# A minibinder against a DUF1330 domain-containing protein

The binder covers a patch of a DUF1330 domain-containing protein from Pseudomonadota where helical segments lie beside strands. The helices present hydrophobic side chains and glutamates, while the strands contribute arginines.

Target sequence: MSVIAIVNIEISDIEKYVESGYVEHAGSTVTQYGGTYLVRAGNTVVIEGDPKPARVILIEFDSMENFNKWYDSNEYAPWKKVRHRLAKNDMFVVEALSKEDSNLIASANDA

Starting binder, 87 residues: SERAARERARLLKKSKDLVAEINQHLANPNLPPEIRAKLEALKYDVLEHILKVEAHPGAFEMEKLKQALVSFEKSLKSAAKEVAALQ

A model of the two together, with the target as the first chain:
Amino acid sequence: MSVIAIVNIEISDIEKYVESGYVEHAGSTVTQYGGTYLVRAGNTVVIEGDPKPARVILIEFDSMENFNKWYDSNEYAPWKKVRHRLAKNDMFVVEALSKEDSNLIASANDA
Amino acid sequence: SERAARERARLLKKSKDLVAEINQHLANPNLPPEIRAKLEALKYDVLEHILKVEAHPGAFEMEKLKQALVSFEKSLKSAAKEVAALQ
């Protein structure tokens, strides 16, 4: 079952964040563990409510196990420390629908 | 593609060089406060731009980012001329 990691990153010091190389280097660790970026700090537009999106990142992994392997990996560990030091982070993981189930929902709604 | 990757790398390098150039101006202790504020705001905008380039933008977004860099370079030149005219 695929999972999507949902991340909101509020950078504390933008110059130090850029100097750290986090964005440039952390991405390779994601792909090493089979992660696929779906959203990488794209523009956000608040439609309703009072959410506070900053840098919004969505990453798909083939399983919760693969997400955990990446998140706890030796390759990611130094970059995780950088992100924790230089930003305020909210992160959670949600199970994704399969393409098959998504198609079934769309067909049922059209009928 | 390799061509898109080279363009991104070149844009990234130019943008980082621009931050370094702004920092050289900001190191001047005699910089007028109004000009310092303009340069610090410009520096913030260039740093945000760098983060966007590092996130592997698509072709249309890359063109917007190239145009933004040209605008940042013009803003820096304008600020440097203002300092020179006041001294």
């Amino acid at each position: 079952m695929s999972v999507i990691a949902i991340v909101n990153i509020e950078i504390s010091d933008i110059e130090k964040y850029v100097e750290s190389g986090y964005v440039e280097h952390a991405g390779s660790t994601v792909t090493q563990y089979g992660g696929t970026y779906l959203v990488r700090a794209g523009n956000t537009v608040v439609i309703e409510g009072d959410p506070k999106p900053a840098r919004v990142i969505l990453i798909e992994f083939d399983s919760m196990e693969n997400f955990n392997k990446w998140y706890d990996s030796n390759e990611y560990a130094p970059w995780k420390k950088v992100r924790h030091r230089l930003a305020k982070n909210d992160m959670f993981v949600v199970e994704a629908l399969s393409k098959e189930d998504s198609n079934l929902i769309a067909s049922a709604n059209d009928a | 593609s390799e061509r898109a990757a080279r363009e991104r790398a070149r844009l990234l390098k130019k943008s980082k060089d621009l931050v370094a150039e702004i920092n050289q101006h900001l190191a001047n202790p005699n910089l007028p406060p109004e000009i310092r504020a303009k340069l610090e705001a410009l520096k913030y905008d260039v740093l945000e731009h760098i983060l966007k380039v590092e996130a592997h933008p698509g072709a249309f977004e890359m063109e917007k980012l190239k145009q933004a860099l040209v605008s940042f370079e013009k803003s820096l030149k304008s600020a440097a001329k203002e300092v020179a005219a006041l001294q």

At the start, the binder's second helix lies across target Ile14, Tyr17, Val18 and Val23 and reaches target Arg40 and Arg55. Binder Asn23 and Lys43 make polar contacts with target Glu15. All structures and outcomes here are computed predictions, untested by experiment. Each variant is built on and compared with the baseline, the best design so far.

## The second helix and its neighbours

L47R replaces a binder leucine that rests against target Ile14, Glu15 and Val18. The modelled interaction gets much weaker, and no reliable pose emerges. A charged group probably fits poorly between these hydrophobic side chains, even with a glutamate nearby.

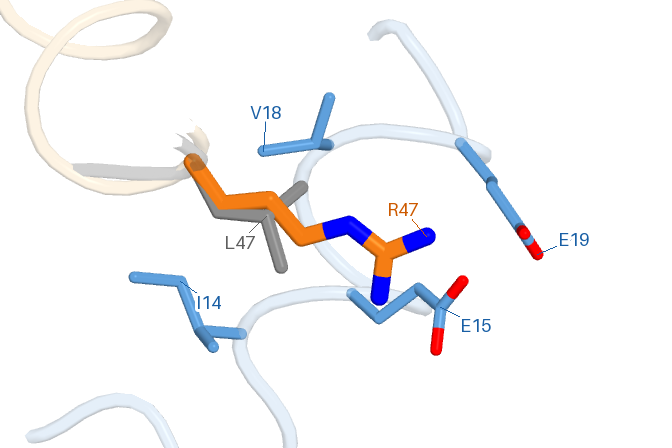
L47R laid onto the baseline pose, with the old side chain gray, the new one orange and target Ile14, Glu15, Val18 and Glu19 blue. These views use one predicted model apiece and draw its polar contacts as dashes; the text follows the consensus of the predictions, so the two can differ.

Binder Glu54 touches target Val23 and sits near the like charge of Glu24. Reversing its charge with E54K is expected to reduce affinity. The lysine forms a salt bridge with target Glu24 and a hydrogen bond to the Val18 backbone, but binder Asn23 loses its bond to target Glu15. That loss may outweigh the local gains.

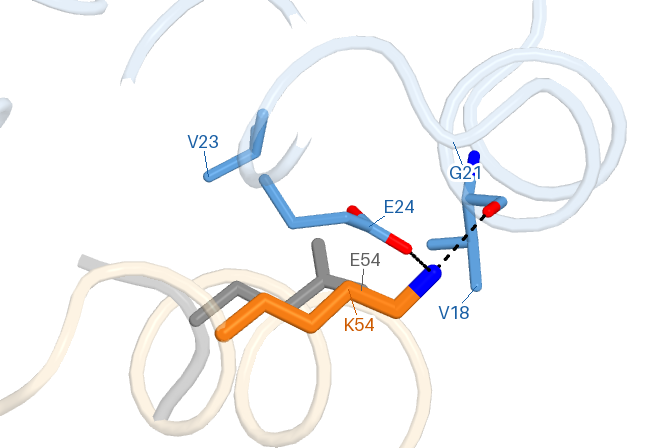
E54K beside target Val18, Val23 and Glu24.

One variant combines K16R, L51F and E54I. Binder Lys16 has no stable target contact, Leu51 meets target Ile14, Tyr17, Val18 and Arg55, and Glu54 meets target Val23. Predicted affinity is essentially unchanged, so the baseline stays. Arg16 pairs with target Glu24, Ile54 touches target Val23 and Glu24, and Phe51 trades target Ile14 for Ile11, Val23 and Ala41. Polar contacts form with target Arg40 and Arg55, while binder Leu47 and Ile50 leave target Val18, so gains and losses may cancel.

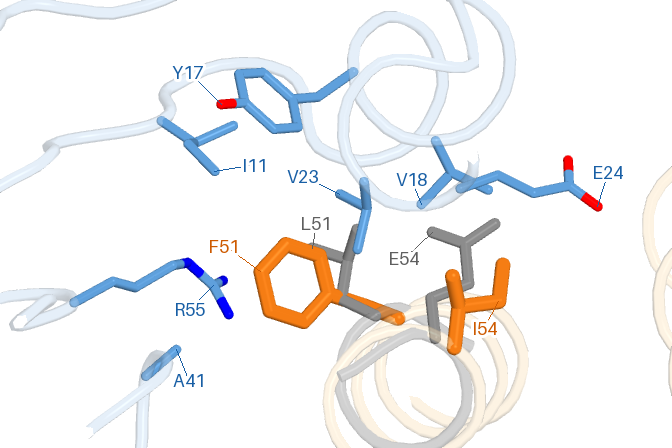
L51F and E54I among target Ile11, Tyr17, Val18, Val23, Glu24, Ala41 and Arg55.

E54R puts arginine in place of the binder glutamate beside target Val23 and Glu24. A large drop in affinity is predicted. The arginine bonds to the target Val18 backbone without pairing with Glu24, and binder Asn23 again releases target Glu15. It seems to pay the same price as lysine with less in return.

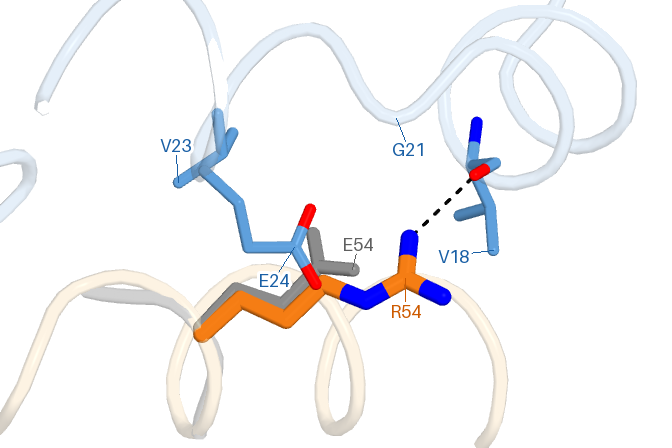
E54R with target Val18, Gly21, Val23 and Glu24.

Binder Ile50 leans on target Val18. With I50K, the modelled interaction gets weaker. The lysine finds no lasting partner and the pose shifts: binder Glu40 and Tyr44 gain contacts, while Glu48 and Leu51 come away from target Ile14. The isoleucine likely helps hold the helix in register.

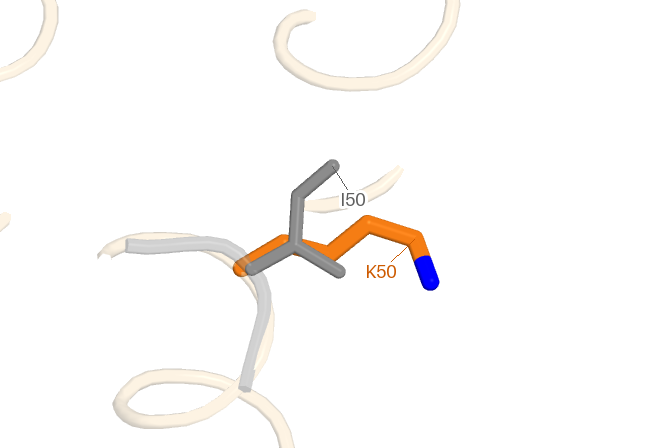
I50K, with the old binder laid onto the new pose.

## Around and within the contact face

L65K changes a residue of the binder's third helix that makes no consistent target contact. The substitution is expected to enhance affinity and joins the baseline. Lys65 also stays off the target, although binder His56 gains a hydrogen bond to the target Arg40 backbone. Any benefit is presumably indirect.

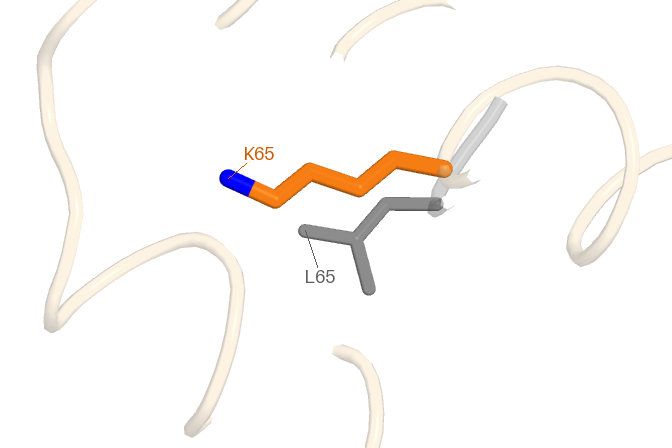
L65K in the binder.

V19R and E54L alter binder Val19, which grazes target Glu15, and Glu54, which now lies against target Val23 and Glu24. Together they weaken the modelled interaction sharply. The binder cannot be placed with confidence, leaving no contacts to explain the result or separate the substitutions.

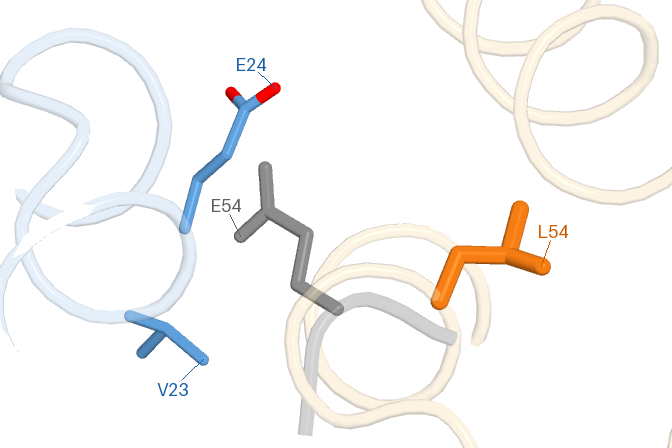
E54L laid onto the baseline pose near target Val23 and Glu24.

L47I, L51W and A55W come together on the binder's second helix. Both leucines touch target Ile14 and Val18, among other residues, and Ala55 touches target Arg40. Expected affinity falls steeply, with no dependable pose. Two tryptophans may be too bulky here, though the branching of Ile47 could also matter.

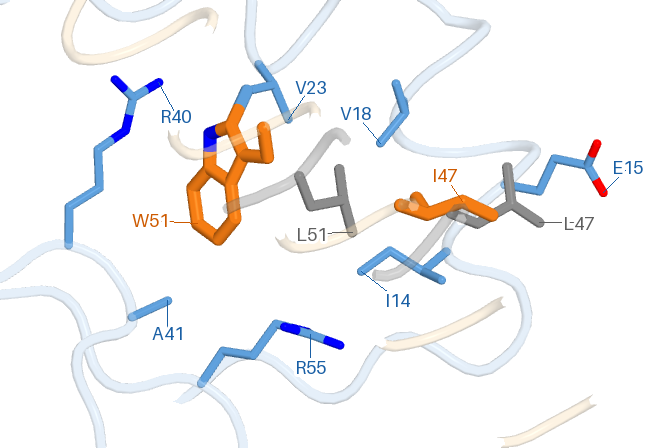
L51W and L47I with target Ile14, Glu15, Val18, Val23, Arg40 and Arg55.

L51Q and A55G replace the binder leucine spanning the target's hydrophobic patch and the alanine against target Arg40. The computed interaction is far weaker. Gln51 hydrogen-bonds to target Arg55 but gives up Ile14, Tyr17, Val18 and Val23, and Gly55 only brushes the target. Binder Asn23 and His56 lose their hydrogen bonds too. Lost hydrophobic contact is a likely cause, and glycine may also loosen the helix.

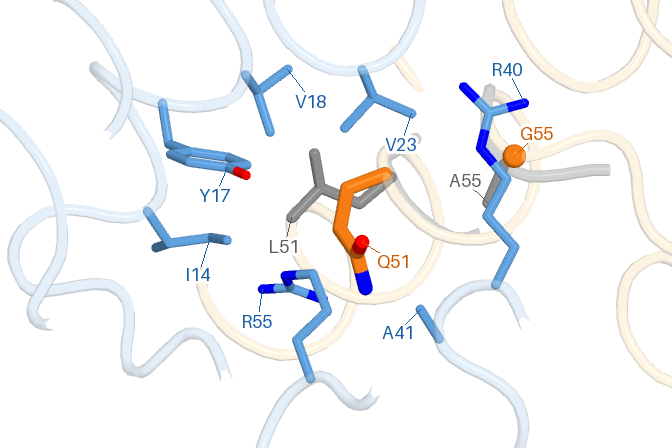
L51Q and A55G facing target Ile14, Tyr17, Val18, Val23, Arg40 and Arg55.

## The scaffold behind the interface

I35V trims a second-helix binder residue that has no regular partner on the target. The modelled interaction holds level, and the substitution is not kept. Valine makes no steady contact either, consistent with a conservative change outside the interface.

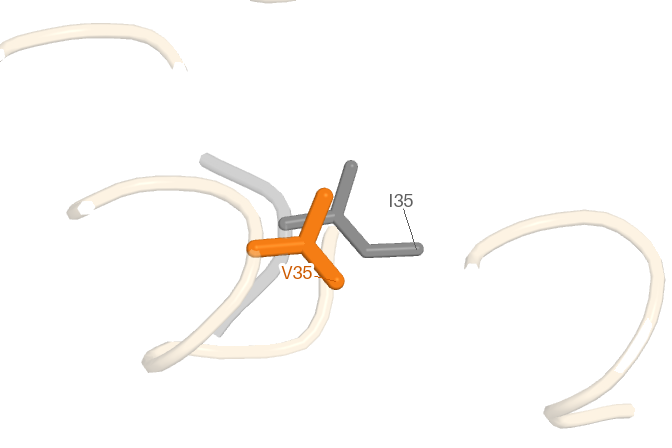
I35V in the binder.

K52E, M62D and K64E add negative charge to the binder's second helix, a loop and the third helix, at positions without stable target contacts. The trio is expected to enhance affinity and is carried forward. None of the new side chains engages the target, so contacts do not explain the gain, and no single substitution can be credited.

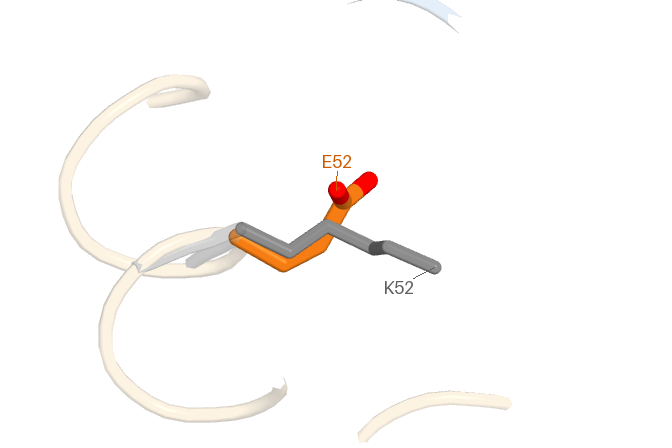
K52E in the binder.

F72T and E73Y replace neighbours on the binder's third helix, neither in steady contact with the target. The modelled interaction gets stronger, making this variant the baseline. The new residues also stay off the target, and binder His56 loses its bond to target Arg40. The contacts offer no explanation, but suggest that this bond is dispensable.

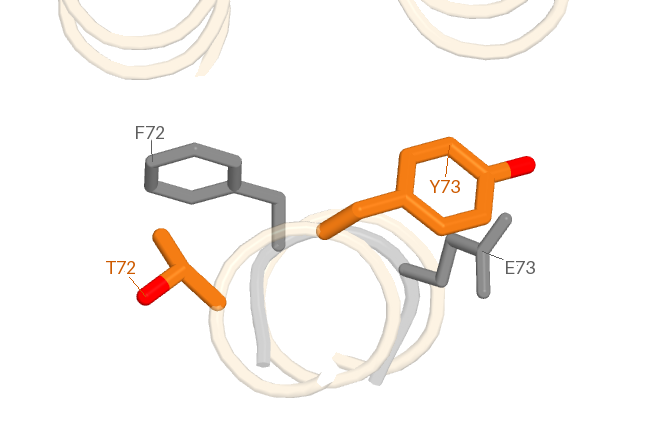
F72T and E73Y, with the old binder laid onto the new pose.

## The acidic rim and hydrophobic centre

L12A, N23S and E54N change three binder residues: Leu12 skims target Glu24, Asn23 bonds to target Glu15, and Glu54 touches target Val23 and Glu24. The combination is expected to reduce affinity. Asn54 keeps the packing and binder His56 regains its bond, but Ala12 and Ser23 make no lasting contact, and binder Lys43 no longer packs against target Glu15. A looser hold on Glu15 may contribute.

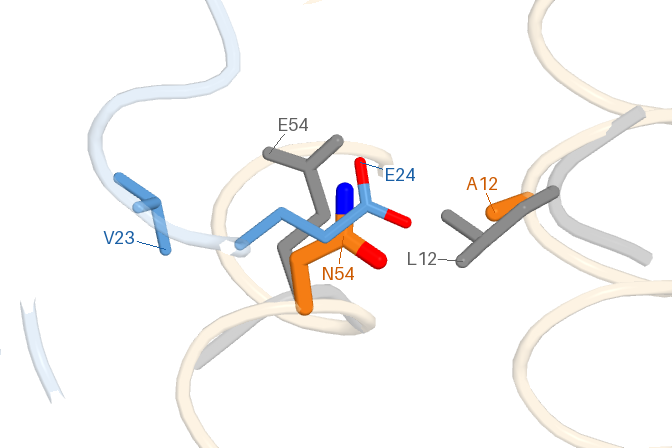
E54N and L12A near target Val23 and Glu24.

L47H and L51I replace the two binder leucines that share target Ile14 and Val18. Predicted affinity drops a long way. His47 keeps the same neighbours, Ile51 loses target Arg55, and target Glu15 loses its bond to binder Asn23 and its packing with Lys43. A polar ring and a differently branched side chain may fit less closely, though their effects cannot be separated.

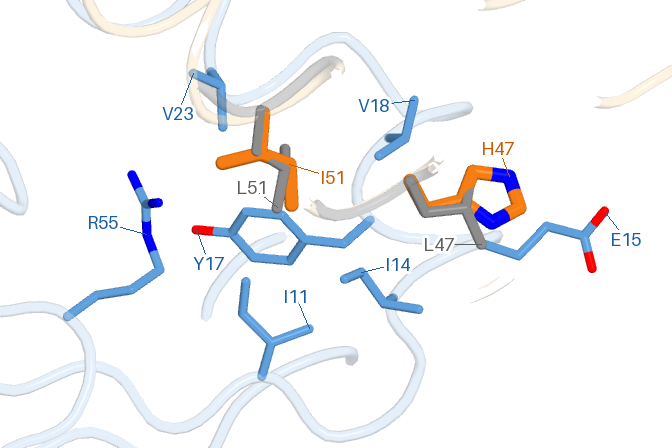
L51I and L47H among target Ile14, Glu15, Val18, Val23 and Arg55.

L51F now comes alone, replacing the binder leucine against target Ile14, Val18, Val23 and Arg55. The modelled interaction becomes much weaker. The ring reaches target Tyr17 and Ala41, and binder Glu48 pairs with target Arg55. However, both Phe51 and binder Leu47 are off target Val18, and binder Lys43 loses its packing with target Glu15. The ring may lever the helix away, a cost that K16R, E54I or the different baseline perhaps offset earlier.

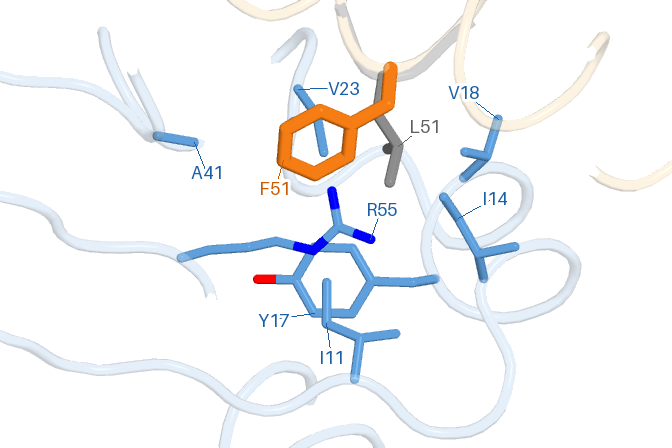
L51F with target Ile14, Tyr17, Val18, Val23, Ala41 and Arg55.

L12R lengthens a first-helix binder residue that only grazes target Glu24. No clear change in affinity is predicted, and the baseline stands. Arg12 does form a salt bridge with that glutamate, but the cost of shedding water and ordering a flexible side chain may cancel the attraction.

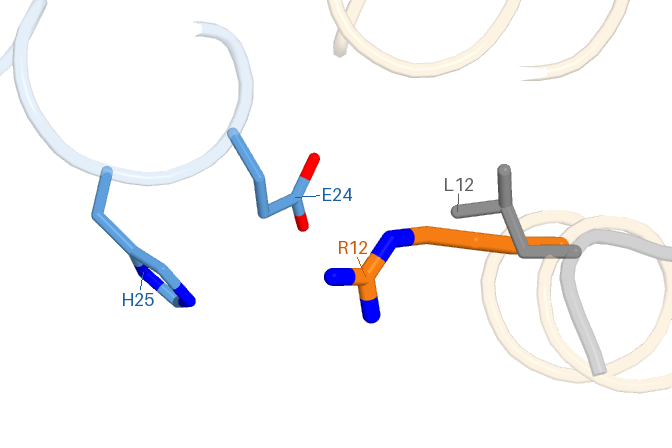
L12R beside target Glu24 and His25.

L51S puts a small polar residue where the binder leucine meets target Ile14, Val18, Val23 and Arg55. It is expected to reduce affinity greatly, and no trustworthy pose remains. Serine is probably too short and too polar to cover this patch.

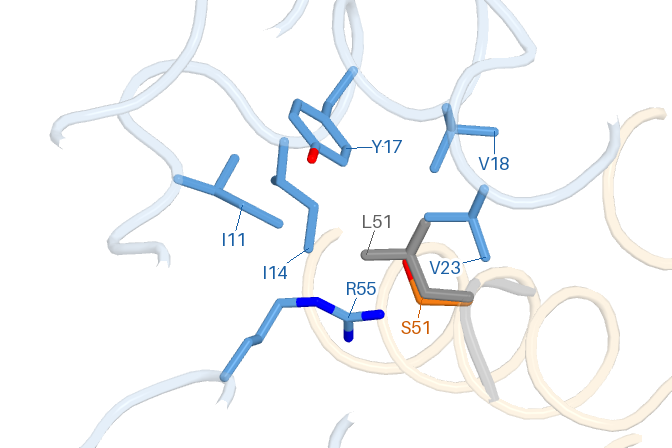
L51S laid onto the baseline pose near target Ile14, Tyr17, Val18, Val23 and Arg55.

## The whole interface

The best design carries K52E, M62D, K64E, L65K, F72T and E73Y. Its interface is confidently predicted, and its modelled interaction is far stronger than that of the starting binder.

Final sequence: SERAARERARLLKKSKDLVAEINQHLANPNLPPEIRAKLEALKYDVLEHILEVEAHPGAFEDEEKKQALVSTYKSLKSAAKEVAALQ

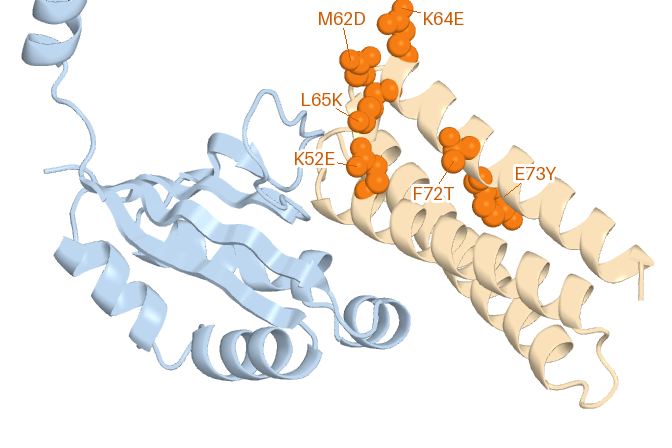
The final complex, with the target pale blue, the binder pale orange and the substituted side chains as orange spheres.

The predictions favor a helix that lays medium-sized aliphatic side chains over target Ile14, Val18 and Val23. Binder Leu47, Ile50 and Leu51 form this centre, supported by Tyr44 and Glu48 against target Ile14 and a small Ala55 against target Arg40. At the rim, binder Asn23 and Lys43 hold target Glu15 through a hydrogen bond and a salt bridge, and binder Arg8 pairs with target Glu24. No variant replacing binder Glu54 improves the prediction, despite the nearby like charge.

The predictions disfavor positive charge at binder positions 47, 50 and 54, polar residues or a lone aromatic substitution at 51, and changes that loosen the hold on target Glu15. An extra salt bridge is not enough by itself. They favor preserving the contact face while varying the scaffold around it, where all the computed gains arise.